User: What is the target?

Reply: It is a cupin from Actinomycetes, possibly one domain of a larger protein. The binding site spans several strands, with adjoining loops and a helix.

User: The binder is a nanobody, and both chains are numbered sequentially, without an antibody scheme.

Target: MSHPVDDDSKPVDLAALGATLLAATGEDHAGGRAAKTVLHEPGLRATVIALRAGHELAEHDAPPAATLYVHTGQVQLRSDGREQVLTVGQLIAIPHERHSLFAKTDAVVVLTVRYE

Starting nanobody: QVQLVESGGGSVQAGGSLRLSCAASGNTSSIEVMGWFRQAPGKEREGVAALLLRPGVAYYADSVKGRFTVSLDNAKNTVYLQMNSLKPEDTALYYCAAVPLDKVFVFADPSKYAYWGQGTQVTVSA

Backbone model:
């Protein structure tokens, strides 16, 4: 009948949001990169990031603990002469050293970070 | 409300360096992204760099990659743009801008940024 009192928890539809973010980058925009933070709790944050093929994210600081999940497409994690290809459905712990993320195809990833 | 104040602009010879600062005040806990745009006379405003503040993921325009670095000083609520190896084509009015939590961020799309500073001039002479 009535839904639970004060329950505002809603799932994130990664397919729908990913499509929205990729569309938001637009064909005429030079940016090729879009994002939305979908979870922000004390000590925990999740951000959905869309990258057009050929675009890159650069790490500024390594977080204490983070994961990267590939929802759509193919990306490379690059650090200190290393490259690791990640594809749809793969999850990896983010390295503690500096790294960058390069999109080999149009891609949607989820970055989940524990922070102090 | 959030206020953004840029500083650090000035004149420098080609090959030189400058460091821009953007101090944020007001309800700064509501900010997810801080970024830099620039506009040269007769040209459209373009995205230069942006920082997703947690965990500090940076985005750069191709024209500045490797020369410019964006960083955050949490204690001062200040984002920096370190500009090295400056070229005359970097001459522009530089703006700080911010995207609040729970909004879509698109790199280099000024319509996605809710808060703007007034700009600081950078002039690079040959």
């Amino acid at each position: 009948m009535s839904h639970p009192v004060d329950d505002d928890s809603k799932p994130v539809d990664l397919a729908a949001l990913g499509a929205t973010l990729l569309a938001a980058t637009g064909e005429d925009h030079a940016g090729g990169r879009a994002a939305k933070t979908v979870l922000h709790e004390p000590g925990l944050r999740a951000t959905v990031i869309a990258l057009r093929a050929g675009h890159e994210l650069a790490e500024h600081d390594a977080p204490p603990a983070a994961t990267l999940y590939v929802h759509t497409g193919q990306v490379q994690l690059r650090s200190d002469g290393r490259e690791q290809v990640l594809t749809v459905g793969q999850l990896i712990a983010i390295p503690h050293e500096r790294h960058s993320l390069f999109a080999k195809t149009d891609a949607v990833v989820v970055l989940t970070v524990r922070y102090e | 409300q959030v206020q953004l104040v840029e500083s650090g602009g000035g004149s420098v010879q080609a090959g030189g360096s400058l460091r821009l600062s953007c101090a944020a005040s007001g309800n700064t806990s509501s900010i997810e992204v801080m970024g830099w745009f620039r506009q040269a006379p007769g040209k459209e405003r373009e995205g230069v760099a942006a920082l997703l503040l947690r965990p500090g993921v940076a985005y750069y325009a191709d024209s500045v990659k490797g020369r410019f670095t964006v960083s955050l000083d949490n204690a001062k609520n200040t984002v920096y743009l370190q500009m090295n190896s400056l070229k005359p084509e970097d001459t522009a009015l530089y703006y700080c801008a911010a995207v609040p939590l729970d909004k879509v961020f698109v790199f280099a799309d000024p319509s996605k940024y809710a808060y703007w500073g007034q700009g600081t001039q950078v002039t690079v002479s040959a």

What evidence is there to go on?

Reply: Every structure and outcome here comes from computational prediction, with no binding measured.

User: Do L51G, D102H, K103I and F107Y together strengthen binding over the starting design?

Reply: No, predicted binding weakens sharply. Binder position 51 loses contact with target H60, and position 102 loses its hydrogen bond to target H40. I103 only grazes the target, while Y107 keeps a backbone bond to target R33 but leaves G31. No single mutation can be blamed.

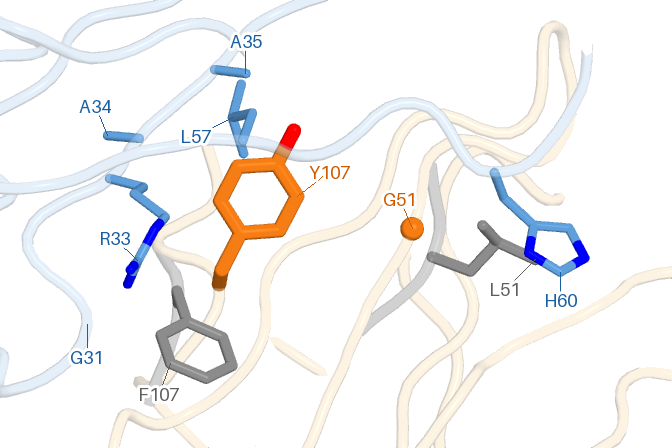
F107Y and L51G near target G31, R33 and H60, with old side chains gray, new ones orange and target residues blue. In every panel, a dashed line is a polar contact in that particular model; the discussion ignores those that don't recur across predictions.

User: Were the binder to carry F107E alone, how would it fare?

Reply: Likely worse. This CDR3 residue lies against target G31 and R33. Glutamate keeps those contacts, adding a salt bridge to R33 and a hydrogen bond to the target's G32 backbone. These apparently cannot replace an aromatic ring resting on the arginine.

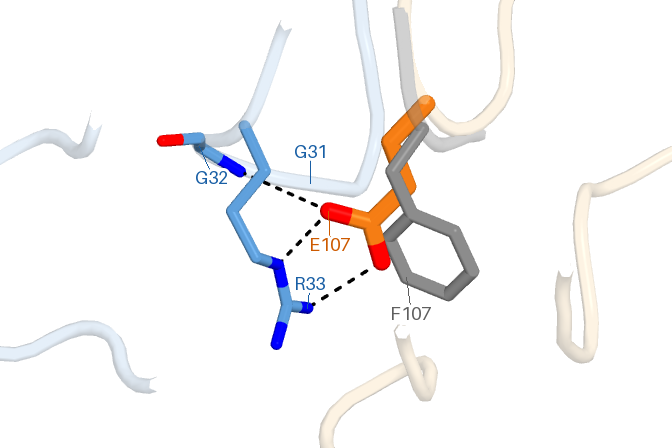
F107E with target G31, G32 and R33.

User: Predict the consequence of F107P for target engagement.

Reply: Probably weaker engagement. Proline still touches target R33, but the G31 contact and the backbone bond to R33 disappear, consistent with proline lacking an amide hydrogen. Binder Y59, Y60 and V106 also lose contacts.

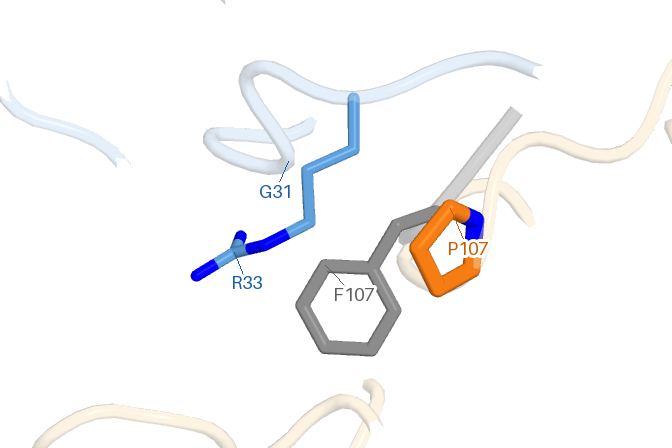
F107P with target G31 and R33.

User: Does V104D leave binding unchanged?

Reply: No, predicted binding goes down. In CDR3, valine touches L21 on the target's helix, whereas aspartate lies against target K36 without forming a salt bridge. A charge may be poorly suited to this partly nonpolar spot.

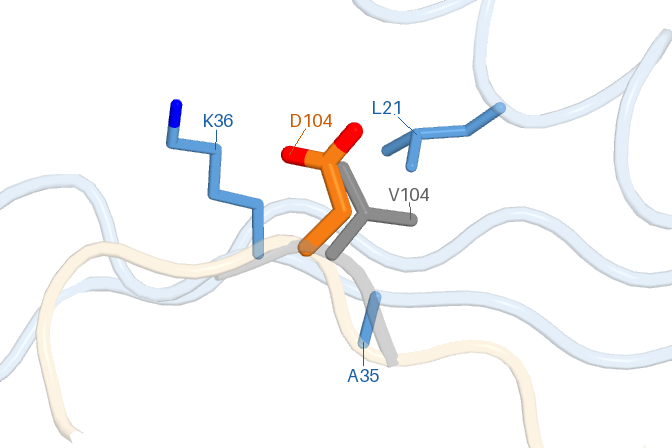
V104D with target L21, A35 and K36.

User: Does L51W bring about stronger binding?

Reply: No, predicted binding roughly matches the starting design, which remains the running best. Tryptophan rests against target H60 as leucine does, while neighboring binder L52 loses touch with target T47. This CDR2 position seems to accept extra bulk without profiting from it.

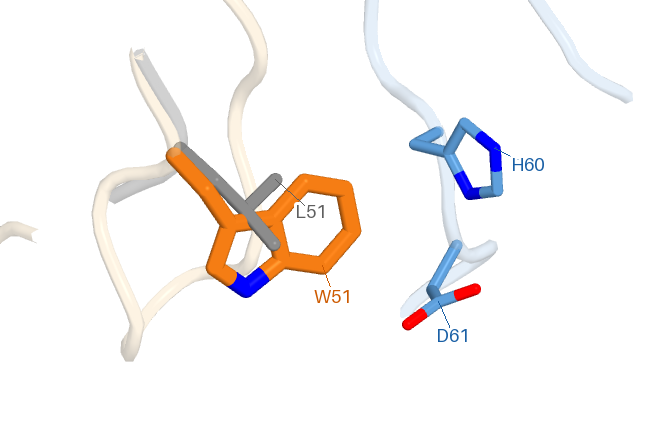
L51W with target H60 and D61.

User: How would a variant with R54N, Y59I, D102E and F107R fare?

Reply: Likely far worse. The original residues meet target R45, Y115, L57, R33 and H40, among others, so much of the interface changes at once. The variant cannot be placed reliably on the target, leaving no new contacts to interpret.

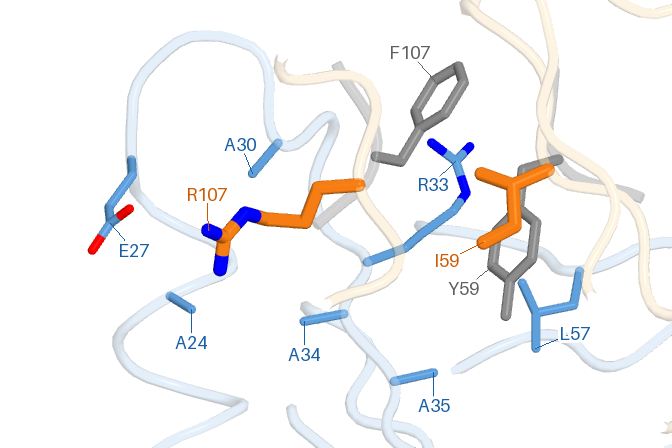
F107R and Y59I with target R33, A34, A35 and L57.

User: What should E32D do to engagement?

Reply: Probably strengthen it, so this variant becomes the running best. In CDR1, aspartate keeps glutamate's hydrogen bond to target T37 and salt bridge to target R45. It presses less against T37, which binder L101 now touches. The shorter acid may hold the same partners with less flexibility to give up.

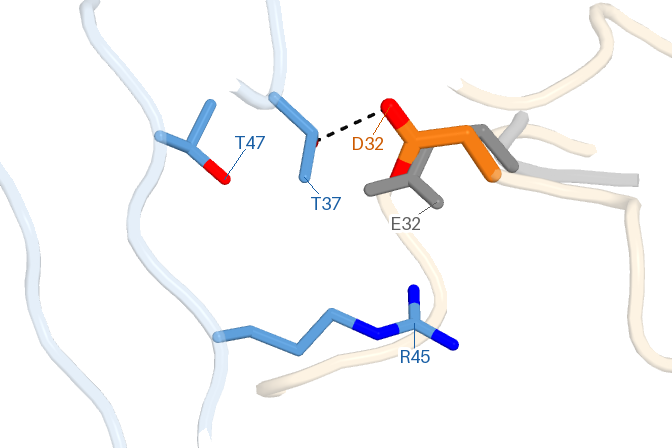
E32D with target T37, R45 and T47.

User: With D32 in place, does D102E leave binding unchanged?

Reply: No, predicted binding drops steeply. Both acids touch target H40 and hydrogen-bond to it, so the contacts do not explain the loss. The extra methylene might disturb the shape of CDR3.

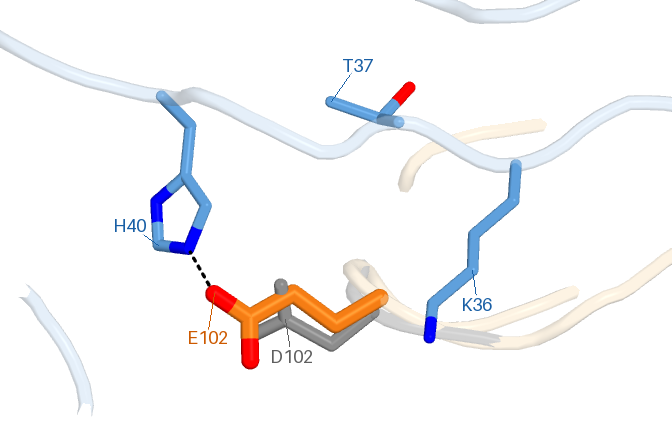
D102E with target K36, T37 and H40.

User: Does F105N bind more strongly than the running best?

Reply: No, binding is expected to weaken. Asparagine preserves the CDR3 backbone bond to target A35 but loses the ring's close fit against that alanine. Binder F107 picks up an A35 contact, apparently without making up for the lost nonpolar surface.

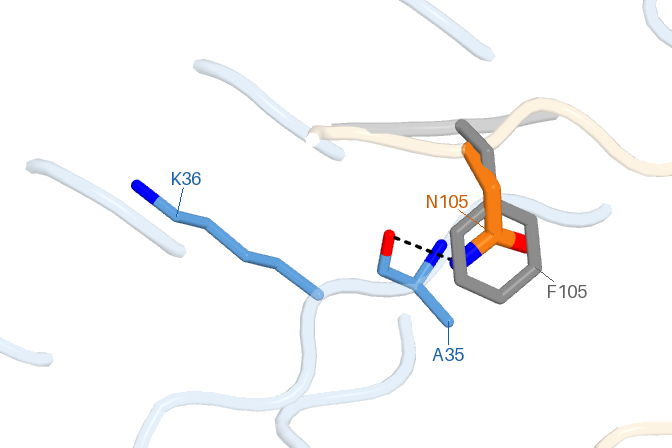
F105N with target A35 and K36.

User: How would the binder fare with K103G?

Reply: Likely on par with the running best, so lysine stays. It only brushes target A35 and K36. With glycine, the backbone at binder positions 102 and 103 hydrogen-bonds to K36, while binder D102 loses its bond to target H40 and V104 leaves target L21. Gains and losses seem to cancel.

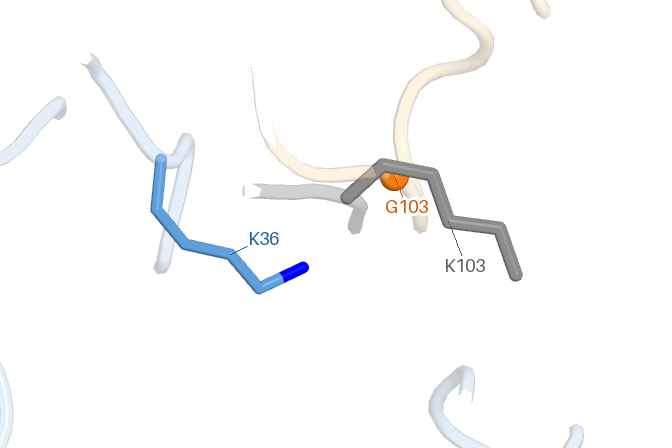
K103G with target K36.

User: Predict the effect of P55T, V57Q, A58M and F107W together.

Reply: Probably much weaker engagement, and the binder shifts on the target. In CDR2, T55 keeps target L111 and V113 but loses P63, and Q57 retains valine's partners. M58 loses the backbone bond to target A58, and W107 the one to target R33. Losing both anchors could matter, though the mutations' effects cannot be separated.

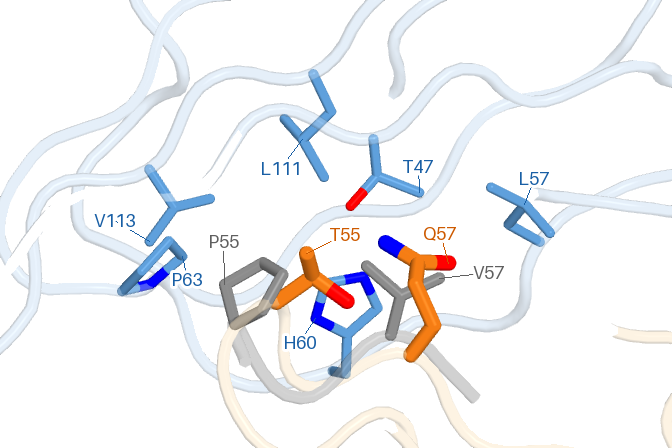
P55T and V57Q with target L57, H60, P63, L111 and V113.

User: Do V57I, A58T, L101K and F107W leave binding unchanged?

Reply: No, predicted binding falls a long way. Binder positions 58 and 107 again lose their backbone bonds. I57 keeps target L57 but leaves H60, and K101 keeps target H40 but leaves T37. Binder A108 gains a backbone bond to target H29, apparently too little compensation.

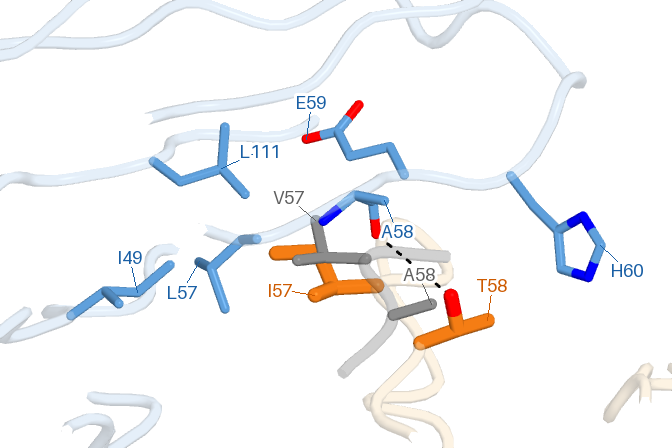
V57I and A58T with target L57, A58 and H60.

User: Does P55Q bring about stronger binding?

Reply: Yes, stronger binding is predicted, and Q55 joins D32 in the running best. Proline lies against target P63, L111 and V113. Glutamine gives up P63, keeps the other two and hydrogen-bonds to target T37 and T47. Its length plausibly lets it cover the nonpolar patch while its amide reaches the hydroxyls.

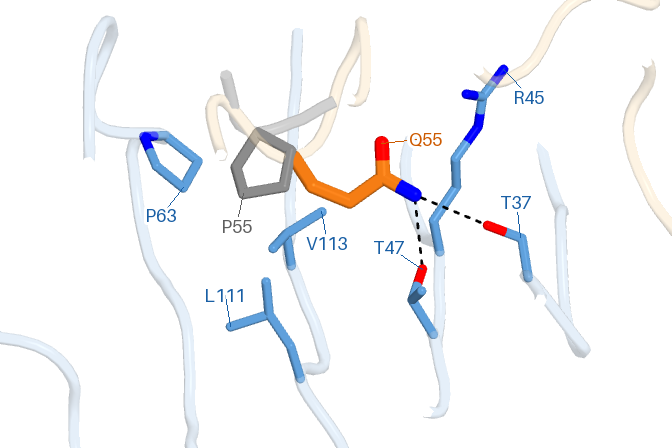
P55Q with target T37, T47, P63, L111 and V113.

User: Were the binder also to carry S29Q, R54I, Y59F and L101W, how would it fare?

Reply: Likely better, and all four are carried forward. I54 keeps arginine's contacts with target R45 and Y115 without putting a positive charge beside R45. F59 still meets target R33 and L57, and Q29 has no lasting contact. W101 leaves target T37 but stays on H40, which binder D102 no longer touches. Relief of charge repulsion is a plausible cause, but no variant isolates it.

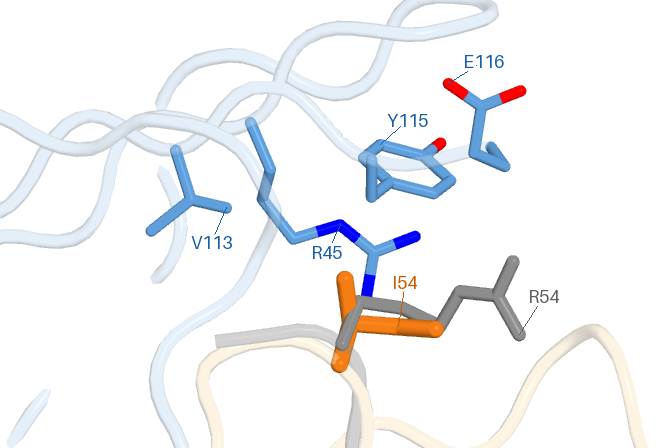
R54I with target R45, V113 and Y115.

User: Predict what A58Y does to engagement.

Reply: Probably little, so alanine stays. Tyrosine keeps the backbone bond to target A58 and adds contact with target H60, but binder L51 loses H60 and Q55 loses target V113. The ring seems to trade contacts more than add them.

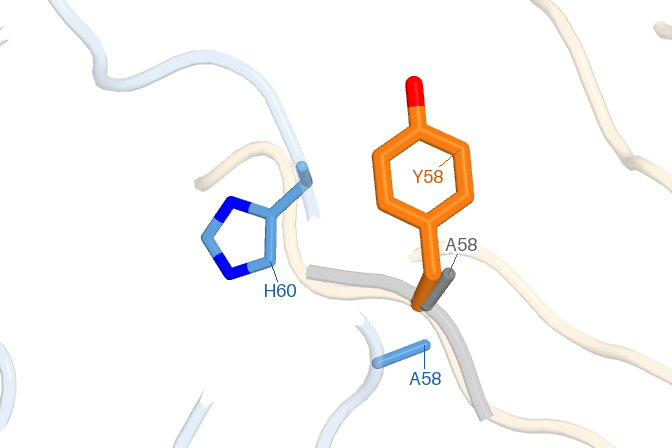
A58Y with target A58 and H60.

User: Does F107Y on its own leave binding unchanged?

Reply: No, predicted binding goes down. Tyrosine keeps phenylalanine's contacts with target G31 and R33, including the backbone bond, and binder K65 merely loses some contact with target E56. That explains little, though the added hydroxyl may be costly to accommodate.

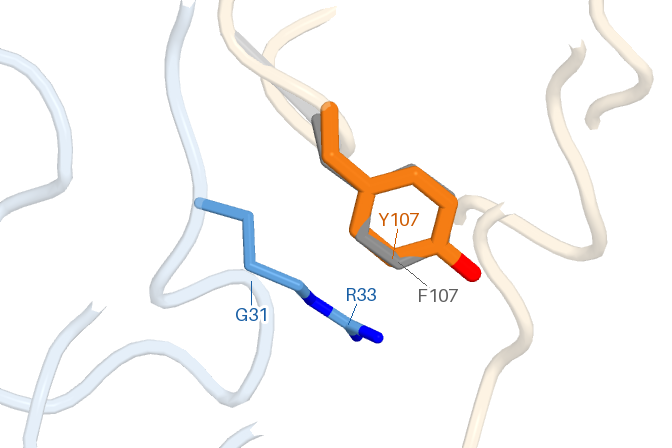
F107Y with target G31 and R33.

User: Do L52F, F105Y, V106Y and F107W together strengthen binding?

Reply: No, predicted binding weakens greatly. F52 reaches target A35, Y105 and Y106 add target A34, and W107 keeps phenylalanine's contacts. Elsewhere, binder Q55 loses target V113 and V104 loses target L21. The larger rings may collectively crowd the interface.

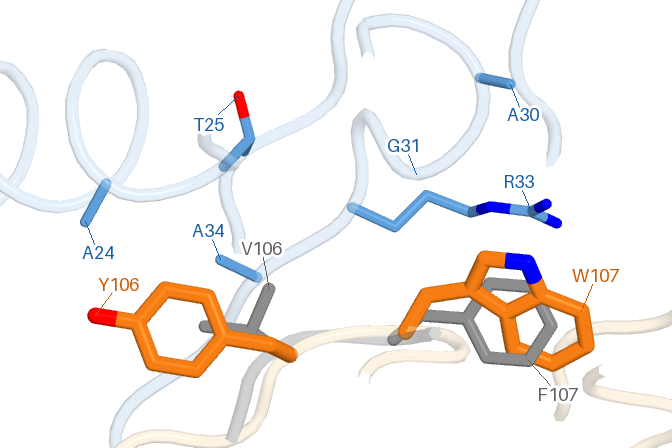
F107W and V106Y with target A24, G31, R33 and A34.

User: How would a variant with D32T, I54T, F59L and F107D fare?

Reply: Likely far worse. T32 loses both the hydrogen bond to target T37 and the salt bridge to target R45, and L59 loses target L57. T54 gains a hydrogen bond to R45 and D107 a salt bridge to target R33. These polar gains apparently cannot offset the lost acid and rings, though individual costs are unknown.

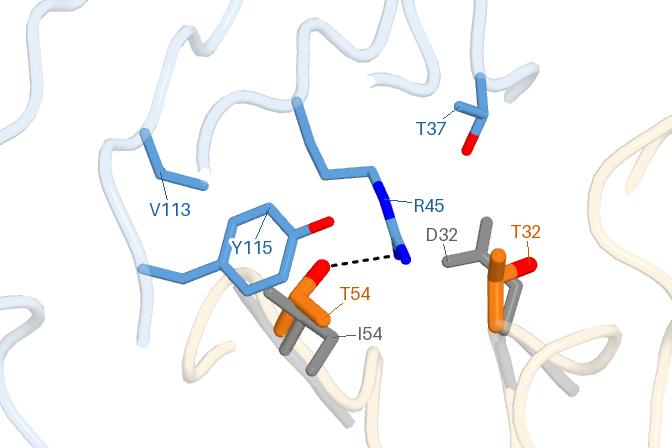
I54T and D32T with target T37, R45, V113 and Y115.

User: Which design comes out best overall?

Reply: The one carrying S29Q, E32D, R54I, P55Q, Y59F and L101W. It is predicted to bind far better than the starting design, with a confidently modelled interface.

Its sequence is: QVQLVESGGGSVQAGGSLRLSCAASGNTQSIDVMGWFRQAPGKEREGVAALLLIQGVAFYADSVKGRFTVSLDNAKNTVYLQMNSLKPEDTALYYCAAVPWDKVFVFADPSKYAYWGQGTQVTVSA

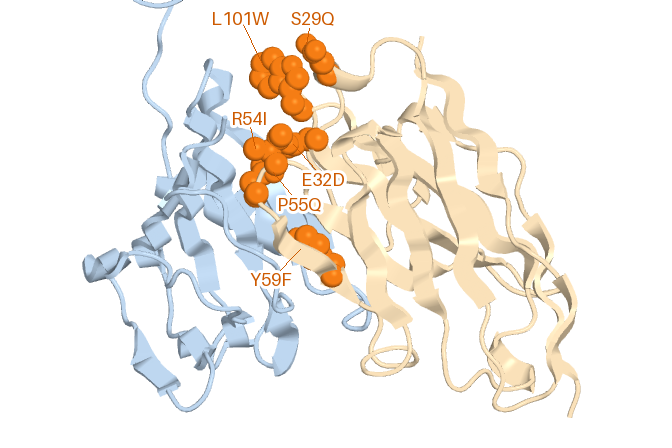
The final complex, with the target pale blue, the binder pale orange and side chains that differ from the start as orange spheres.

User: What does this target want from a binder?

Reply: The predictions favor a binder anchored by backbone hydrogen bonds, from its position 58 to target A58 and from 105 and 107 to target A35 and R33. Phenylalanine is preferred at both 105 and 107, and valine over aspartate at 104.

Around target T37, T47 and R45, they favor polar groups with the right reach: aspartate at binder position 32 and glutamine at 55, which also covers target L111 and V113. Nonpolar I54, F59 and W101 are supported only as a group, together with Q29. Binder positions 51, 58 and 103 tolerate the single substitutions tried, without gain.

The predictions argue against glutamate at binder position 102, against glutamate, proline or even tyrosine at 107, and against enlarging several neighboring side chains at once. A new salt bridge to target R33 appears to be a poor exchange for the phenylalanine ring.